The target was a DUF4265 domain-containing protein from Comamonas.

Target sequence: MAVWQFDLLFIPRDGHLPVRAQECFDASTFSSHEASVAQVWLLDRLGEPDEMMDDWFVYGSTAGNRVDVVLDEALEEGISARIDARSRDSEFVNRICDLCKLLEAKLFSVELWRLAEASPSAIESAFRCSRAAAYIQDPERFLRDAVRPGLTPP

Starting binder sequence: KIFRYSEDDFLLDILLDLIDDKKMFRVFIRLVRSSDHVSSEFKELVEMAGDNPEEFREFVTESKEKNGKKLTVEQVIEEYERYIENQ

Computed backbone of the complex, before any changes:
């Protein structure tokens, strides 16, 4: 994940809250049927996916704003959105919200360790707290802080 | 679903992300070199990358095209040393 990228994980609304352990965490995922519904919807709205590897589908701009659907449990299984701070797009944010409605999902930022409501204002509020927003605003300060001890762990 | 993170992974990601931004790449190299808080292993990689930035950039570009799996700092050092020897 690049320094200008901000990720949001889709989790089932009635799924368990993410549980953190040391350098990892556990979160609820969607069924294969729910993932298939998402893929049909994403195809229609974001076009043909790029298949990065088996069972890893990327909808949208591979280097930019995108939605990943990963079906392989050996990989980082799940559905996630990636916001590119260099190419902000309000319509993409609307797509994230619409996908949340389709899946009856809530959004979770692993970076910020918090839920975000499925609304443009909540997603924007979370983005403004992100490393990606900080990097775009002042990249040299971001890099200076990165090489110091006590930078926030993920 | 399990996610993993380490501090060396964060700094390595920054280094690899900046290879196409010559100004920020040079800034980051300088900051790493002057820091007392960065691992000696990552400093070693940064010294190698700084010695010939264009060659390092070519290496990273080729490595991204053939490797879908994230490498550790140690693995990047080993792969780049092999790359230099074959040039």
């Amino acid at each position: 994940m690049a320094v200008w990228q901000f990720d949001l994980l889709f989790i089932p609304r009635d799924g368990h809250l993410p549980v953190r352990a040391q350098e990892c965490f556990d979160a609820s995922t969607f069924s294969s049927h729910e993932a298939s519904v998402a893929q049909v919807w994403l195809l229609d709205r974001l076009g043909e996916p790029d298949e990065m590897m088996d069972d890893w589908f990327v909808y949208g701009s591979t280097a930019g704003n995108r939605v990943d659907v990963v079906l392989d449990e050996a990989l980082e299984e799940g559905i996630s959105a990636r916001i590119d701070a260099r190419s902000r797009d309000s319509e993409f944010v609307n797509r994230i919200c619409d996908l949340c409605k389709l899946l009856e999902a809530k959004l979770f930022s692993v970076e910020l360790w918090r839920l975000a409501e499925a609304s443009p204002s909540a997603i924007e509020s979370a983005f403004r707290c992100s490393r990606a927003a900080a990097y775009i605003q002042d990249p040299e300060r971001f890099l200076r802080d990165a090489v110091r001890p006590g930078l926030t762990p993920p | 679903k399990i996610f993993r993170y380490s501090e060396d992974d964060f700094l390595l990601d920054i280094l690899l992300d900046l290879i196409d931004d010559k100004k920020m790449f040079r800034v980051f190299i300088r900051l790493v070199r002057s820091s007392d808080h960065v691992s000696s292993e990552f400093k070693e990689l940064v010294e190698m990358a700084g010695d010939n930035p264009e060659e390092f950039r070519e290496f990273v570009t080729e490595s991204k095209e053939k490797n879908g799996k994230k490498l550790t700092v140690e693995q990047v050092i080993e792969e780049y040393e092999r790359y230099i020897e074959n040039q």

All structures and effects described here were computed, and none was measured by experiment.

## Variant 1: D17Y

Once D17Y was made, the predicted interaction with the target was weakened. In the binder's first helix, D17 had rested against target A2 and W4 and hydrogen-bonded to the backbone of V3. Tyrosine kept the A2 contact but bonded to the target's M1 backbone instead, suggesting that it was too long for the original site. The starting design remained the parent sequence.

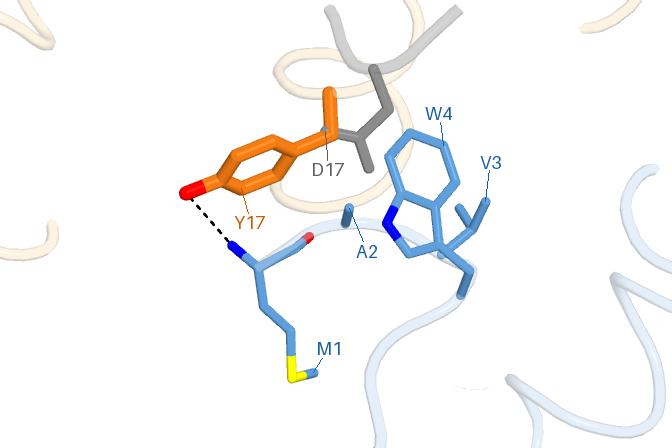
D17Y beside target M1, A2, V3 and W4, with the old side chain in gray, the new one in orange and target residues in blue. Each close-up shows one of several predicted models, with close polar atoms joined by dashes; the text counts only contacts that most of the models share.

## Variant 2: S35L

As a result of S35L, predicted affinity decreased. S35, in the loop after the binder's second helix, had both touched target V147 and hydrogen-bonded to its backbone. Leucine, lacking a hydroxyl, kept only the packing. Binder H37 gained a bond to that backbone, but binder L11 and L31 lost contact with target A146 and V147, respectively, so the larger side chain may have disturbed its neighbors.

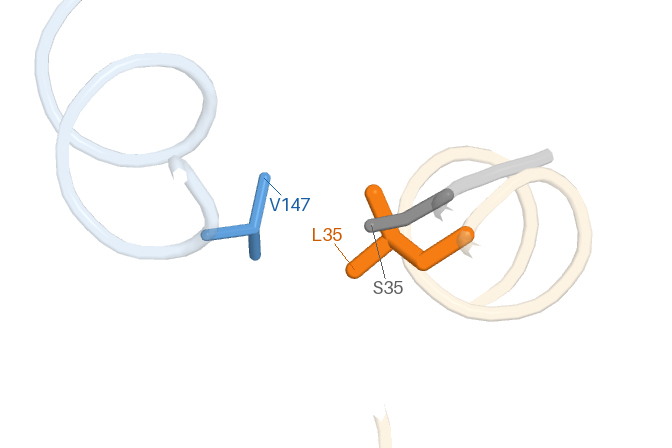
S35L next to target V147.

## Variant 3: K1E+F28R

When introduced into this binder, K1E+F28R severely impaired modelled binding. Binder K1 had bonded to target D26 through its backbone, while F28, in the second helix, had lain against target L143 and V147. The variant could not be placed reliably on the target. A charge facing that hydrophobic patch was a plausible cause, but neither swap was tried alone.

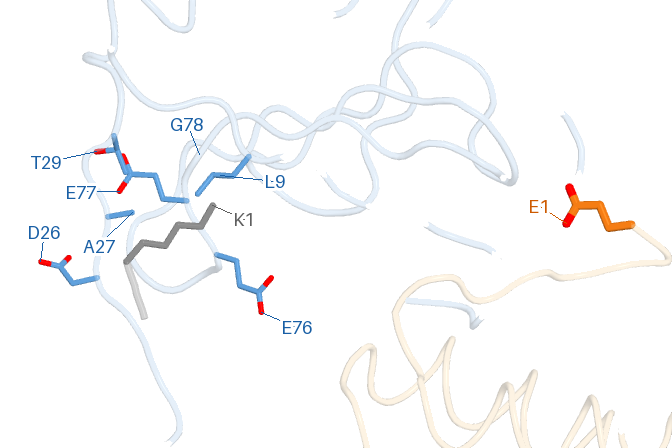
K1E, with the variant laid onto the earlier design's pose, near target residues including D26, A27, E76 and E77.

## Variant 4: D17I

With D17I in place, the computed interaction was greatly undermined. Isoleucine sat against target A2, V3 and W4, but its side chain could not replace the aspartate's hydrogen bond to the V3 backbone. Hydrophobic contact was apparently a poor substitute for that bond.

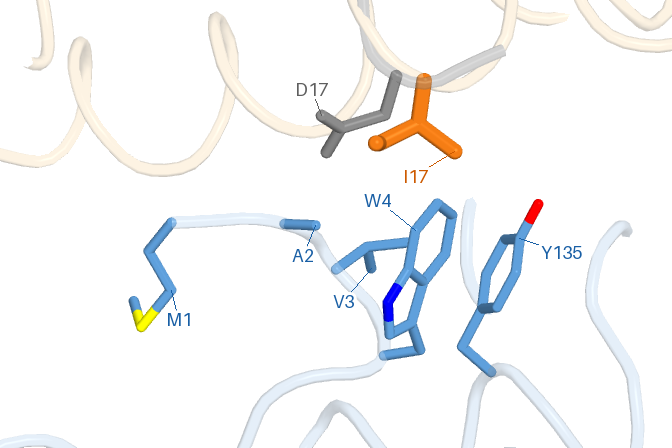
D17I among target M1, A2, V3, W4 and Y135.

## Variant 5: Y5E

Following Y5E, predicted affinity increased. Y5, in the binder's N-terminal loop, had shared a backbone-to-backbone hydrogen bond with target E23. Glutamate found no lasting partner, the binder shifted on the target, and binder L18 lost contact with target Y135. These contacts did not explain the gain. The variant became the parent sequence.

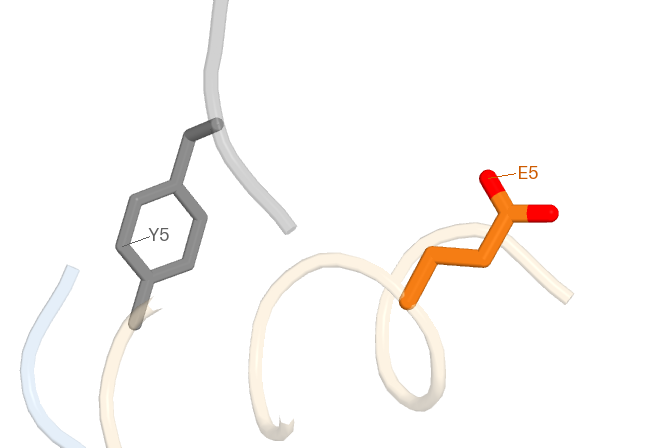
Y5E, with the old binder laid onto the new pose and no target residue close enough to draw.

## Variant 6: L31W+H37W

Introducing L31W+H37W sharply impaired predicted binding. L31, in the binder's second helix, had nestled against target L143, R144 and V147, and H37, in the following loop, had met target P149. No dependable arrangement of the complex emerged. The bulky rings may not have fitted, though the loss could not be assigned to either one.

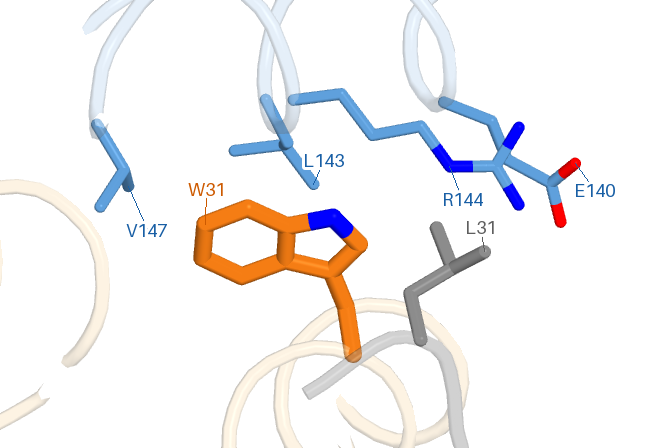
L31W with target E140, L143, R144 and V147.

## Variant 7: D17V+D21G

Once D17V+D21G was made, the modelled interaction was much weaker. Valine preserved contact with target A2 and W4 but, like isoleucine, gave up the bond to the V3 backbone. Binder D21, in a loop, had only grazed target Y135, and glycine made no lasting contact. The result fitted a need for a hydrogen bond at position 17, although a looser loop could also have contributed.

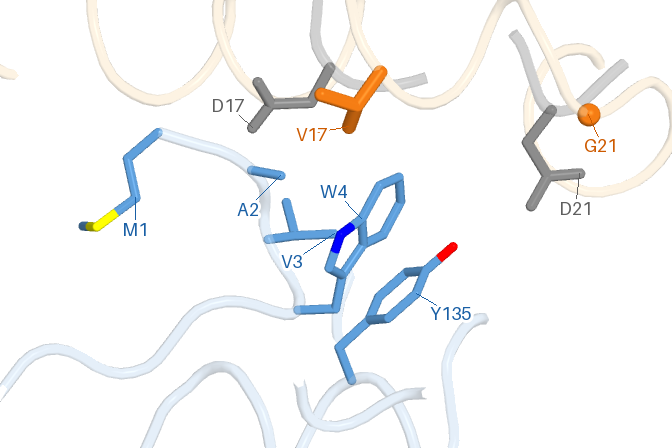
D17V+D21G with target M1, A2, V3, W4 and Y135.

## Variant 8: L31F

As a result of L31F, computed affinity fell. Phenylalanine still met target L143 and R144, but it touched E140 in place of V147. Trading a hydrophobic neighbor for a charged one suggested that leucine's shape suited this stretch of target helix better than an aromatic ring did.

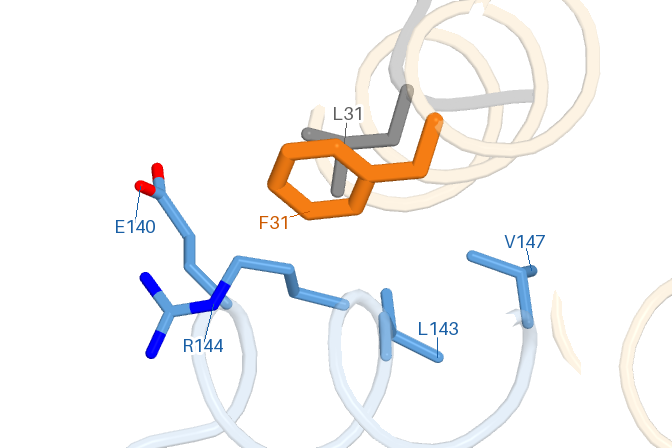
L31F against target E140, L143, R144 and V147.

## Variant 9: R30V

When introduced into the parent sequence, R30V had essentially no effect on predicted binding. Neither arginine nor valine at this second-helix position engaged the target consistently, which probably explained the tolerance. The swap was not kept.

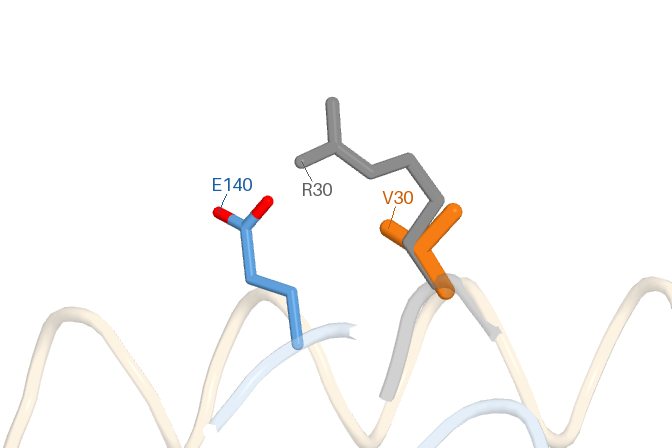
R30V near target E140.

## Variant 10: F3Y+D17S

With F3Y+D17S in place, the predicted interaction was strengthened. Serine retained the hydrogen bond to the target's V3 backbone and fitted against A2, V3 and W4. Binder loop position 3 had no stable contact before or after. The binder also shifted, its E5 forming a salt bridge with target R131 and its I14 reaching target F142. A small, neutral hydrogen-bonding group plausibly suited position 17, but neither swap was isolated. Both joined Y5E in the parent sequence.

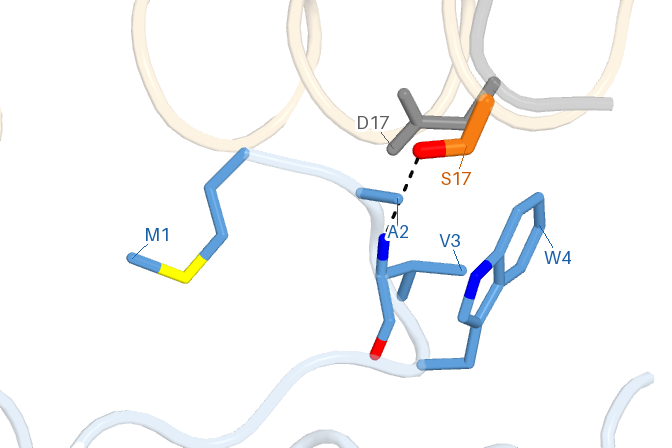
D17S beside target M1, A2, V3 and W4.

## Variant 11: L18W+H37F

After L18W+H37F, modelled affinity dropped steeply. L18, in the binder's first helix, had contacted target Y135 and L143, and tryptophan kept both while adding V3. Phenylalanine at binder position 37 met target P149 as histidine had. The contacts gave no clear reason for the loss, though crowding by tryptophan was possible.

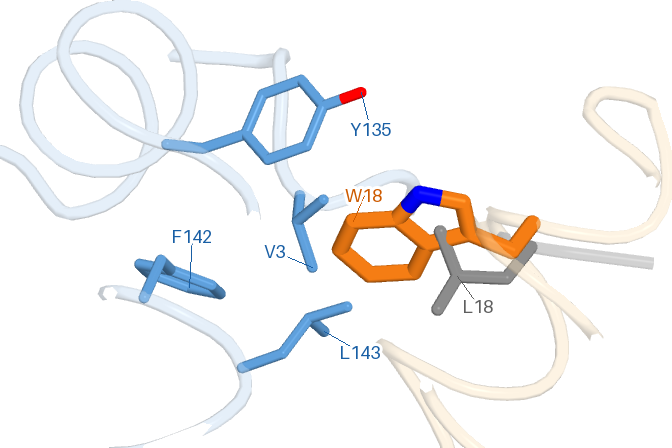
L18W among target V3, Y135, F142 and L143.

## Variant 12: V27A

Introducing V27A left predicted binding about the same. V27, in the binder's second helix, had only brushed target L143 in the parent sequence, so little seemed to be lost when the shorter alanine fell out of contact. Valine was retained.

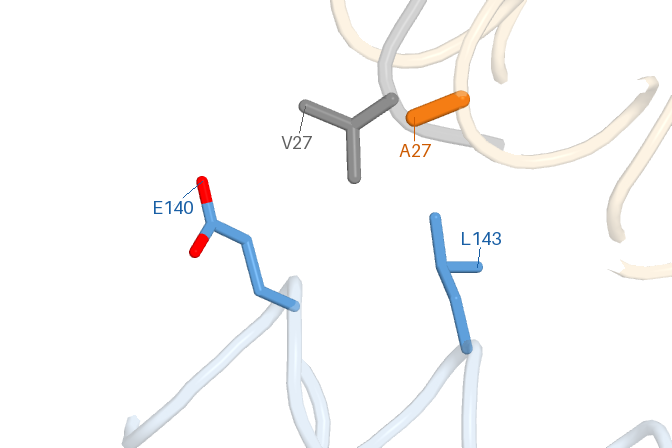
V27A near target E140 and L143.

## Variant 13: E5R

Once E5R was made, the computed interaction was preserved at about the level of the parent sequence. Reversing the charge removed the salt bridge with target R131 and left only a glancing contact with target E23. The bridge therefore appeared dispensable, although E5 stayed in the parent sequence.

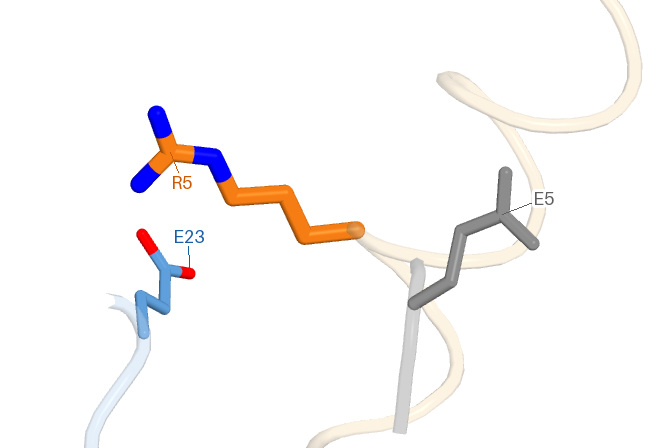
E5R near target E23, with the old binder laid onto the new pose.

## Variant 14: F10E+H37I

As a result of F10E+H37I, predicted affinity declined. F10, in the binder's first helix, had lain against target R131, F142 and A146. Glutamate exchanged this packing for a salt bridge with R131, which also paired with binder D13 and let go of binder E5. Isoleucine at position 37 added target V147 and R148 to the existing P149 contact. Losing the aromatic ring may have outweighed these gains, but the swaps were not separated.

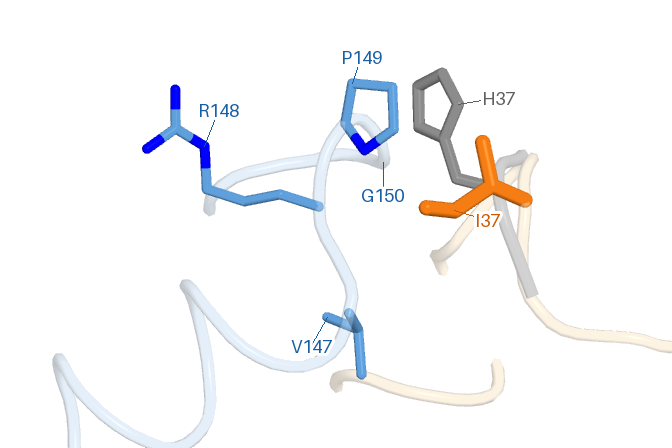
H37I alongside target V147, R148, P149 and G150.

## Variant 15: F28K+V32M

When introduced together, F28K+V32M greatly impaired modelled binding. In the binder's second helix, F28 had covered target L143 and V147, while V32 had scarcely reached V147. The variant's position on the target was too uncertain to assign contacts. As with K1E+F28R, a positive charge at position 28 was a likely culprit, though again a second swap was present.

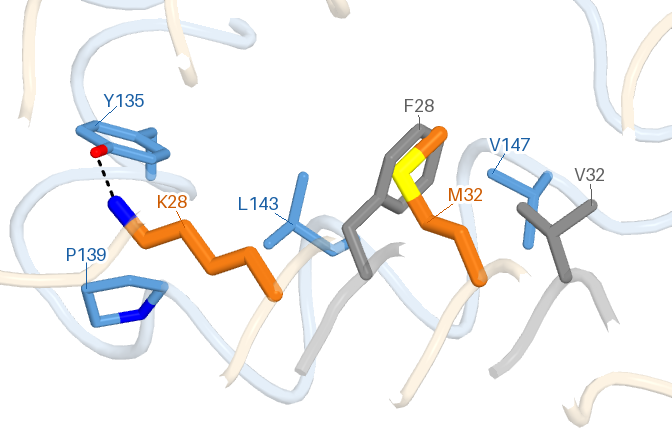
F28K+V32M with target Y135, P139, L143 and V147.

## Variant 16: E7R

Once E7R was made, the predicted interaction grew stronger. E7, in the binder's first helix, had leaned on target P149. Arginine instead hydrogen-bonded to the backbone of target A146, V147 and R148, where a helix gave way to a loop. Helix ends of this kind expose carbonyl oxygens, which probably suited a positively charged donor better than a carboxylate. E7R was carried into the parent sequence.

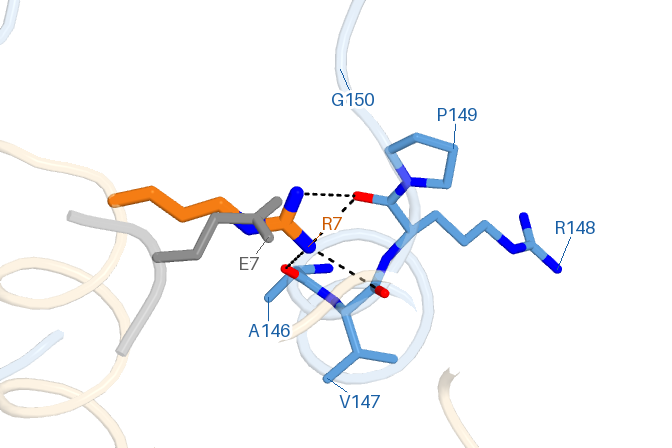
E7R beside target A146, V147, R148, P149 and G150.

## Variant 17: R4M+V38I

Following R4M+V38I, predicted affinity held. In the binder's N-terminal loop, methionine kept R4's backbone bond and packing with target E23, but traded a bond to the target's R20 backbone and contact with W113 for packing against C24 and F25. Binder I2 also changed partners, while loop position 38 still met target V147. Gains and losses may have balanced, and neither swap was kept.

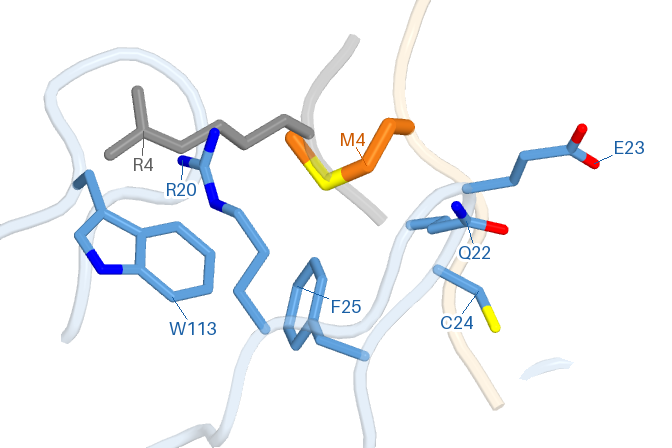
R4M among target R20, Q22, E23, C24, F25 and W113.

## The resulting design

The best design combined F3Y+Y5E+E7R+D17S. It was predicted to bind far better than the starting binder, and its interface was modelled with confidence.

Final sequence: KIYRESRDDFLLDILLSLIDDKKMFRVFIRLVRSSDHVSSEFKELVEMAGDNPEEFREFVTESKEKNGKKLTVEQVIEEYERYIENQ

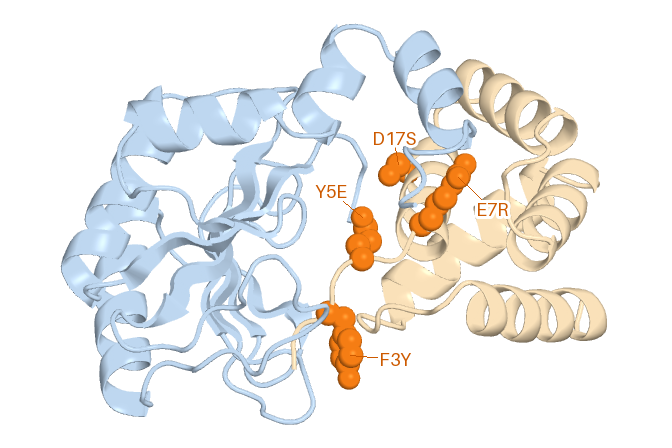
The whole final complex, with the target in pale blue, the binder in pale orange and side chains that differ from the start as orange spheres.

## What the predictions favored

The predictions favored a hydrophobic binder face against target Y135, F142, L143, A146 and V147, supplied by F10, L11, I14 and L18 in the first helix, M24, F28 and L31 in the second, and V38 beyond it. The binder's N-terminal loop added backbone pairing, I2 with target F25 and R4 with target E23.

Around that face, they favored side chains able to hydrogen-bond to the target's backbone: a small polar residue at binder position 17 for target V3, serine at 35 for target V147, and arginine at 7 for target A146 through R148. Binder positions 4, 5, 27, 30 and 38 tolerated the swaps tried.

The clearest things to avoid were hydrophobic or bulky residues at binder position 17, leucine at 35 and an aromatic ring at 31. On the less certain evidence of paired swaps, the predictions also disfavored a charge at 10 or 28 and tryptophan at 18.